The target was a protein annotated as bacteriocin-protection, YdeI or OmpD-associated, with this sequence: MGALDDGERVTAPDAATWRAWLEANHGRASGAWLVRGRPGFTDRHVSYEDAIRQALCFGWIDGPVRTFDAETGGLWFSPRRPSSGWAATNKARLIELEAAGLMAEAGRRAVEVAKANGSWTVLDNAEAMREPDDLAAALMAVPEARAAWDAFPPSSRKVGIASVDSARRPETRAARIAKIVTDAAEGKRPS

The starting design was a 64-residue minibinder: MSDDEYWERYLRDQEMLYEKAKESGVSYEEVLDVMADFSYPGDEMDLYVFEIFRILKELEDEEE

Folding the sequences together gives this model.
């Protein structure tokens, strides 16, 4: 409630103006609402894609959206937390931004932190539909669970893998694996 | 996904999360904190919404 309610609102007519705000403020601000018109209104501000790309350059990440009034809303941006996982879409944007010479030092530092603490790869298995070894072994130990899991829709399996890999504590990870196996043996998908 | 579709979908998914948090007695601020670990995936937001809620419930149980 607090930081989002008190967040600075930034109106930028284009990506260059938004980038200039980030360059001047990314180190001091705890977050900001990028203001833009709601669907159905022709006033244009920075697109979501352009805004996200500029934020990545300075180690910031997109967050929730909010309606401000009948005509305007906002997209929240804030410094990426060191523990935030990196999705493939943002990694692809990063490759393009580096090639274009647009990455700032703060953005490069955010990547270095993520590589050092495991956050760079935490979503990789889910996005590739690749079972972590411990999940795979647990499923294999219960033939009914293995068979049911293999028959689940890809989207359900992706959710389960992400749940396992996102656990911070070994105890939480083990509990999530056990629940997946128990539920799968009963024909219940990850939810 | 067009920019307008992105806006409408993301807003709708957040409204759903807010209502689910109210029904379950979970702080919406805690939901948003878990969301920060997942960039909006576009067409797969429904799957990430379910995972976010399940992770949050397990974290809450673990800390008790």
């Amino acid at each position: 409630m607090g930081a989002l309610d008190d967040g600075e609102r930034v109106t930028a007519p284009d990506a260059a103006t938004w980038r200039a705000w980030l360059e001047a403020n990314h180190g001091r601000a705890s977050g900001a609402w990028l203001v833009r018109g709601r669907p159905g209104f022709t006033d244009r501000h920075v697109s979501y894609e352009d805004a996200i790309r500029q934020a990545l350059c300075f180690g910031w990440i997109d967050g929730p959206v909010r309606t401000f009034d009948a005509e305007t809303g906002g997209l929240w941006f804030s410094p990426r937390r060191p523990s935030s996982g990196w999705a493939a879409t943002n990694k692809a944007r990063l490759i393009e931004l580096e090639a274009a010479g647009l990455m700032a030092e703060a953005g490069r530092r955010a990547v270095e932190v993520a590589k050092a603490n495991g956050s760079w790869t935490v979503l990789d298995n889910a996005e590739a539909m690749r079972e972590p070894d411990d999940l795979a072994a647990a499923l294999m130990a219960v033939p009914e669970a293995r068979a049911a899991w293999d028959a689940f829709p890809p989207s359900s399996r992706k959710v389960g893998i992400a749940s396992v890999d996102s656990a911070r504590r070994p105890e939480t990870r083990a509990a999530r694996i056990a629940k997946i196996v128990t539920d799968a043996a009963e024909g219940k998908r990850p939810s | 996904m067009s920019d307008d579709e992105y806006w409408e979908r993301y807003l709708r998914d957040q409204e759903m999360l807010y209502e689910k948090a109210k029904e379950s007695g979970v702080s919406y601020e805690e939901v948003l904190d878990v969301m920060a670990d997942f960039s909006y995936p576009g067409d797969e937001m429904d799957l990430y919404v379910f995972e976010i809620f399940r992770i949050l419930k397990e974290l809450e149980d673990e800390e008790e």

The site spanned a strand face of the target, around Pro64 and Val65, and neighbouring helices bearing Tyr48, Asn90, Lys158 and Arg176. The binder laid its first helix over the strands, while a loop and its third helix reached the helical side. All structures and outcomes here were computed, not measured. Each step mutated the best binder so far, called the template, and was compared with it.

We began with Y48F and E62S. The binder's Tyr48 had no lasting contact, and its Glu62 only brushed the target's Thr172. The pair was predicted to be damaging, and no reliable pose emerged. Such sparse contacts did not explain the loss.

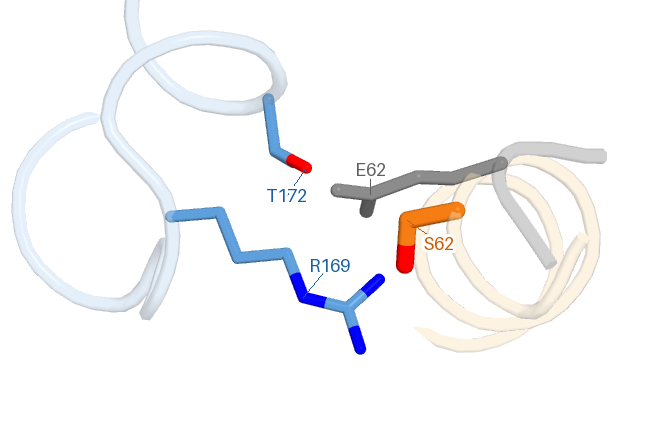
E62S near the target's Arg169 and Thr172, with the old side chain gray, the new one orange and target residues blue. Here and below, any dashes link polar atoms that lie close in one sampled model; the description keeps to bonds found in a majority of the models.

Step two, E8R and E62R, reversed the charge of that same glutamate and of the binder's Glu8, which had no steady partner. This was predicted to be tolerated. Neither arginine engaged the target, which suggested that neither acid was needed. The template stayed.

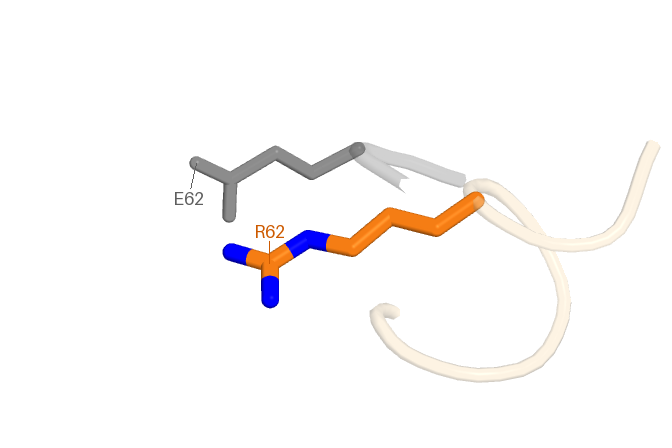
E62R, with no target residue close enough to be drawn.

Next came L11D and L59Y. The binder's Leu11 rested on the target's Val65, while its Leu59 lay off the interface. The variant came out behind in the prediction and could not be placed with confidence. A carboxylate against valine would plausibly be costly, though the tyrosine could have contributed.

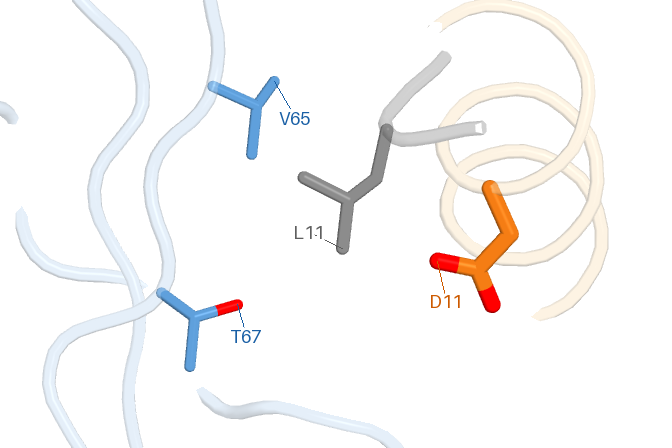
L11D beside the target's Val65 and Thr67.

Step four combined L32Y and L47M, replacing one leucine that lay against the target's Pro64 and another that grazed its Val159. The result was a predicted loss, without a dependable pose. Tyrosine may have been too bulky beside the proline, but the two mutations were not separated.

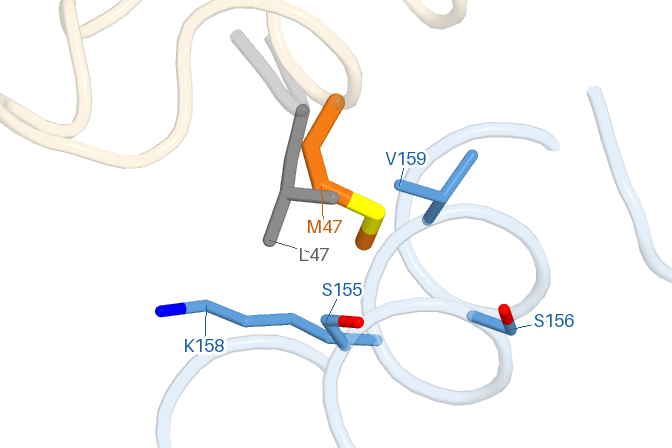
L47M near the target's Lys158 and Val159.

Then came W7F and Q14F. The binder's Trp7 nestled among the target's Pro39, Tyr48, Val65, Arg66 and Gly73. Its Gln14 lay on Pro64 and Val65 and hydrogen-bonded to the valine's backbone. The predicted loss was large, and no convincing pose remained. Phenylalanine covers less surface than tryptophan and cannot make glutamine's hydrogen bond, so either mutation could have been responsible.

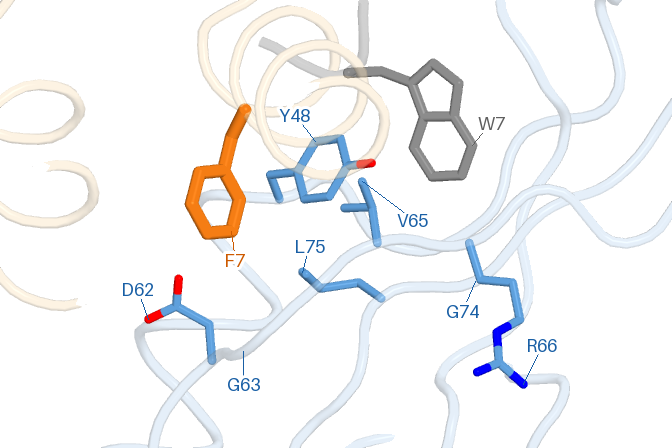
W7F among the target's Tyr48, Val65, Arg66 and Leu75.

Step six made R54H and E58D. The binder's Arg54 had no regular partner, and its Glu58 formed a salt bridge with the target's Arg176. The prediction came out about level. Aspartate kept the bridge and histidine settled against Arg176, so the shorter acid apparently sufficed. Neither mutation was kept.

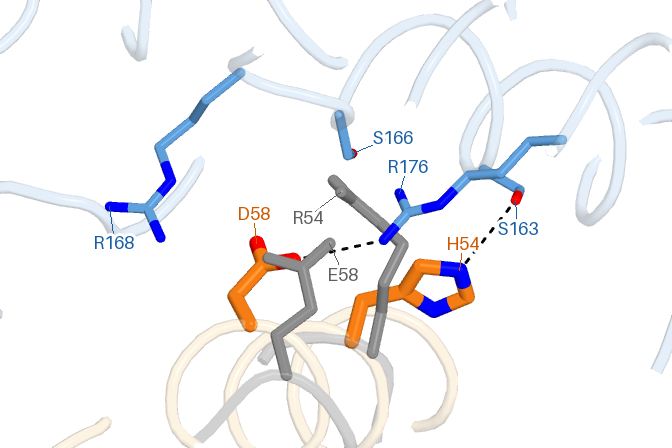
R54H and E58D near the target's Ser163, Arg168 and Arg176.

On the same helix, E51P and R54Y replaced a glutamate that skimmed the target's Ala162 and that unpartnered arginine. They were predicted to be damaging, leaving the pose uncertain. Proline was the likelier cause, since it lacks the backbone NH that a helix uses for hydrogen bonding.

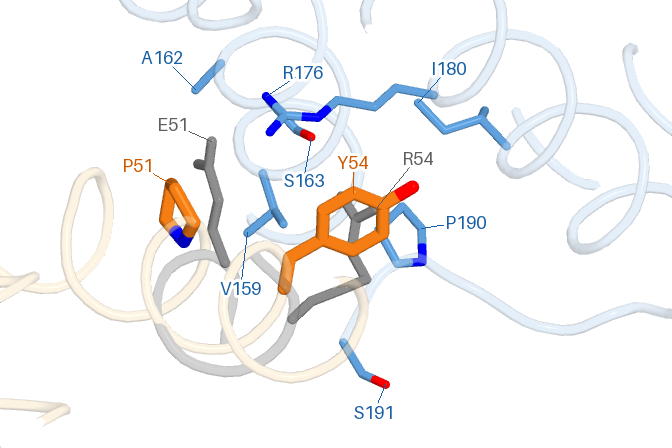
R54Y and E51P near the target's Val159, Ala162 and Arg176.

Step eight introduced A36S and F50N, where the binder had only light contact with the target's Ile61 and Ser191, respectively. This came out behind in the prediction, with no trustworthy pose. Both mutations made nonpolar positions polar and perhaps unsettled the binder's own fold, but the contacts gave no clear answer.

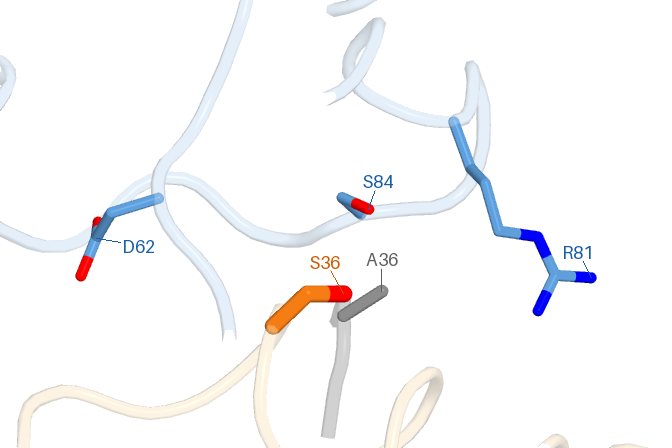
A36S near the target's Asp62, Arg81 and Ser84.

Step nine paired D3E with Q14D. The binder's Asp3 formed a salt bridge with the target's Arg36, lay against Ser47 and Tyr48, and hydrogen-bonded to that tyrosine's backbone. Its Gln14 held the Val65 backbone. A large predicted loss followed, and the pose was unresolved. A longer acid may have misfitted the first site, while a shorter, charged side chain may have failed at the second.

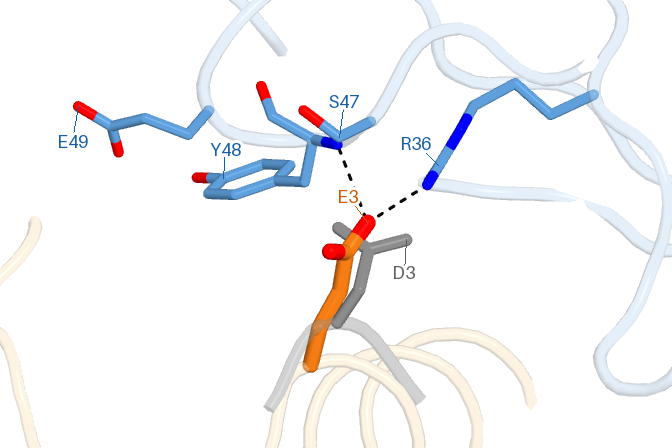
D3E beside the target's Arg36, Ser47, Tyr48 and Glu49.

We then tried E29M and L47N. The binder's Glu29 hydrogen-bonded to the backbone of the target's Met1 and Gly2, and its Leu47 grazed Val159. The pair was predicted to be severely damaging and gave no credible pose. Methionine would be a poor substitute in those hydrogen bonds, and asparagine offers little nonpolar surface, so both were suspects.

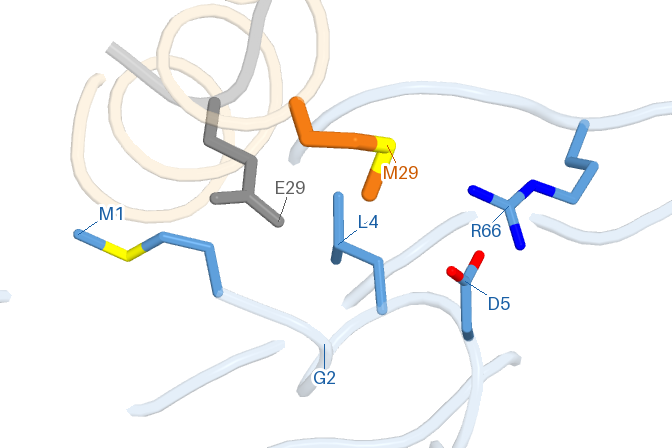
E29M near the target's Met1, Gly2 and Arg66.

Step eleven brought S39Q and E51K. The binder's Ser39, in the loop, hydrogen-bonded to the target's Asn90, and its Glu51 skimmed Ala162. This was a large predicted gain, and it became the template. The pose shifted, and Gln39 fitted against the target's Ile61, Arg80, Arg81 and Ser84. It hydrogen-bonded to Ser78, Ser84 and the backbone of Pro79 and Arg81. Lys51 found no steady partner, so glutamine's reach into this polar pocket was the likelier explanation, although the charge reversal was never tested alone.

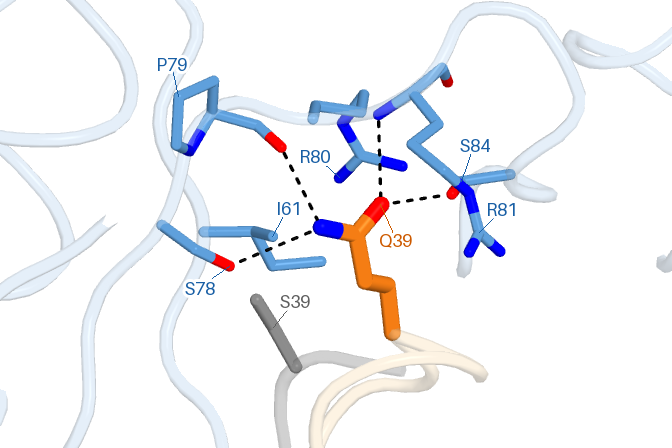
S39Q among the target's Ile61, Ser78, Pro79, Arg80, Arg81 and Ser84.

On this template came Q14M and D46Y. The binder's Gln14 still touched the target's Pro64 and bonded to the Val65 backbone, while its Asp46 brushed Ser155 and Val159. The variant fell far behind in the prediction and had no reliable pose. Every replacement of Gln14 had now accompanied a large loss. That pointed to its amide, though each had come with another mutation.

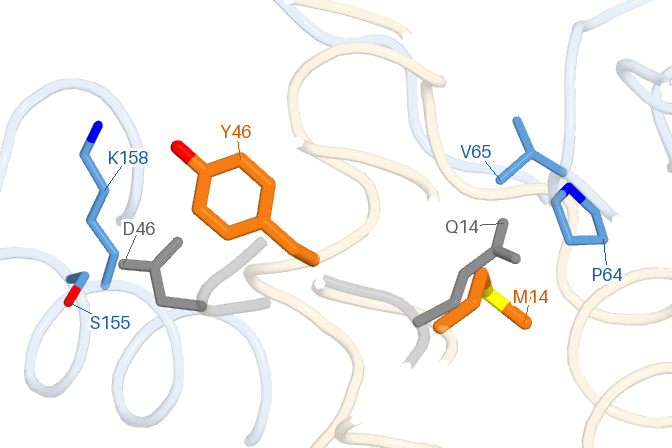
Q14M and D46Y with the target's Pro64, Val65, Ser155 and Lys158.

Step thirteen swapped the loop's acids, D43E and E44D. The binder's Asp43 lightly touched the target's Thr89, and its Glu44 bridged to Lys158 while lying near the like-charged Glu127. The swap was a predicted loss. Asp44 kept both charge interactions, Glu43 had no steady contact, and the binder's Gln39 came off the target's Arg80. A subtle distortion of the loop may have been the cost.

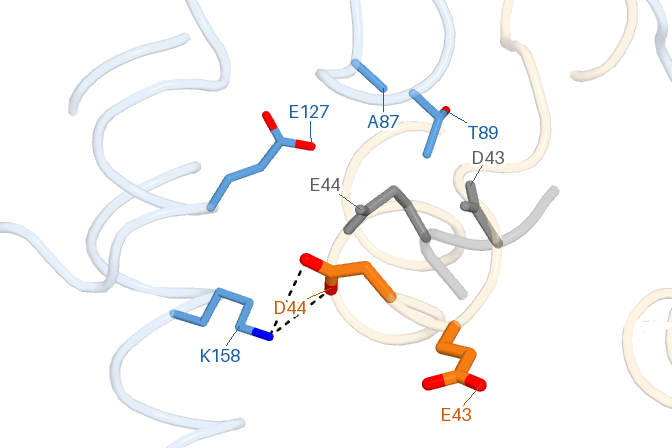
E44D and D43E near the target's Thr89, Glu127 and Lys158.

Next were D33Q and Q39D. The binder's Asp33 grazed the target's Gly2 and Leu4, and its Gln39 filled the polar pocket. These were predicted to be tolerated. Gln33 remained peripheral. In a shifted pose, Asp39 formed a salt bridge with the target's Arg80 and hydrogen bonds with Ser84, Ala87 and Asn90. One polar network apparently compensated for another, and the template kept Gln39.

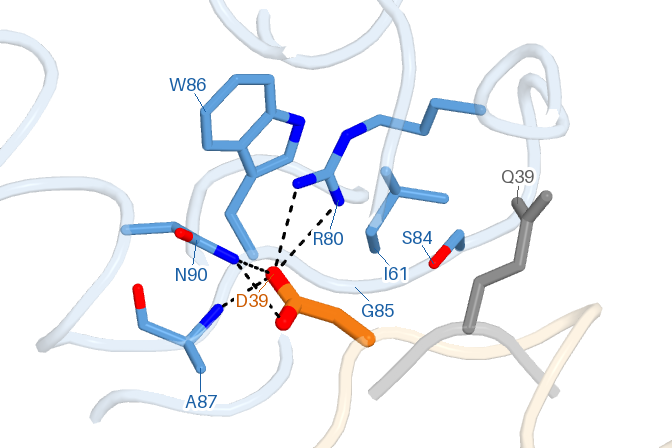
Q39D among the target's Ile61, Arg80, Ser84, Ala87 and Asn90.

Step fifteen made Y40I and G42S, also in the loop. The binder's Tyr40 leaned on the target's Leu123, and its Gly42 scarcely reached Asp62. The pair was predicted to be strongly advantageous and became the template. The pose moved again. Ser42 hydrogen-bonded to the target's Asp62 and paired backbone to backbone with Gly63, while Ile40 only skimmed that strand. The binder's Asp43 also gained a hydrogen bond to the target's Tyr48. Serine seemed to fasten the loop to the strand, though removing the bulky tyrosine may have allowed the move.

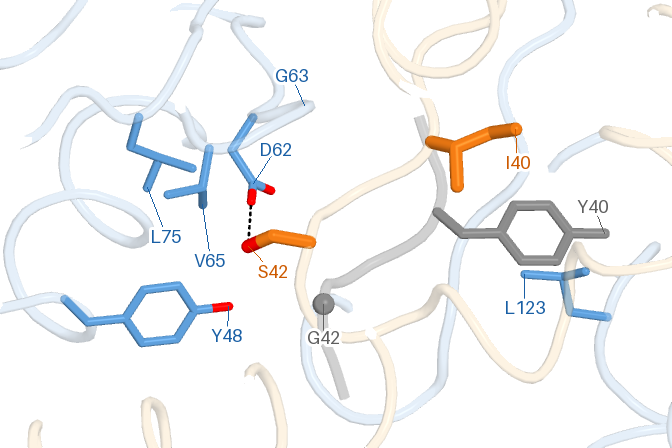
G42S and Y40I with the target's Tyr48, Asp62, Gly63 and Leu123.

Then came D3N and Y48F. The binder's Asp3 still bridged to the target's Arg36, and the binder's Tyr48 now rested on the target's Leu123. This came out behind in the prediction. Phe48 kept its contact, and Asn3 kept the backbone hydrogen bond, but the salt bridge vanished and the pose shifted. The missing charge was a plausible cause, although Y48F had also been part of an earlier loss.

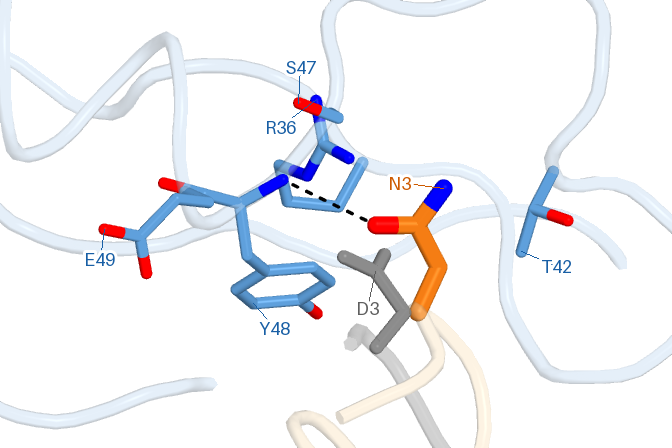
D3N beside the target's Arg36, Thr42, Ser47 and Tyr48.

Step seventeen tried L47I and Y48A. The binder's Leu47 lay against the target's Glu127 and Lys158, and its Tyr48 against Leu123. The prediction was essentially unchanged, so the template stayed. Ile47 still touched Lys158, Ala48 had no lasting contact, and the binder's Asp46 lost its salt bridge to Lys158. The aromatic ring thus seemed dispensable here, which left the losses with Y48F unexplained by packing.

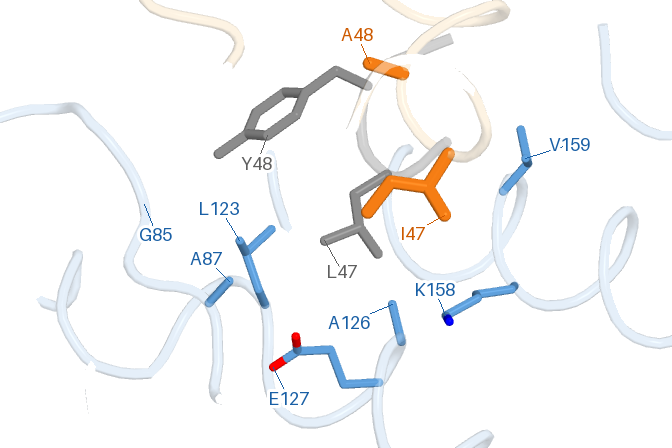
L47I and Y48A near the target's Leu123, Glu127 and Lys158.

The best design overall came from step fifteen. It carried S39Q, Y40I, G42S and E51K, had a confidently modelled interface, and came out far ahead of the start in the prediction: MSDDEYWERYLRDQEMLYEKAKESGVSYEEVLDVMADFQIPSDEMDLYVFKIFRILKELEDEEE

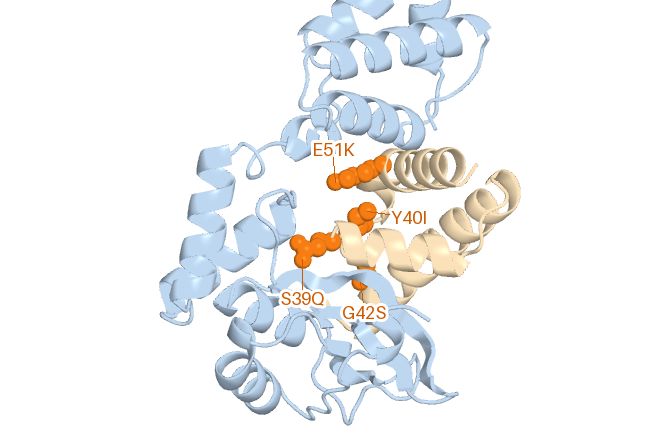
The final complex, with the target pale blue, the binder pale orange and the side chains that differ from the start as orange spheres.

So what did this target want? Above all, the predictions favored a binder loop that hydrogen-bonded closely with it. That meant glutamine or aspartate at position 39, near the target's Arg80 and Ser84, and serine at 42 against Asp62 and Gly63, accompanied by isoleucine at 40.

Around that loop, they favored keeping the binder's Asp3 opposite the target's Arg36, Trp7 by Pro39, and Leu11 and Leu32 as nonpolar side chains toward the strands. Glu29, which ended up bridging to the target's Arg66, was also worth keeping, as was Gln14, despite its lack of a steady contact in the final model. Binder position 47 suited leucine or isoleucine beside the target's Lys158.

The predictions argued against proline in the third helix, polar replacements for the binder's Leu11, Ala36, Leu47 or Phe50, and swapping its acids at 43 and 44. Because mutations always came in pairs, each of these preferences remained an inference.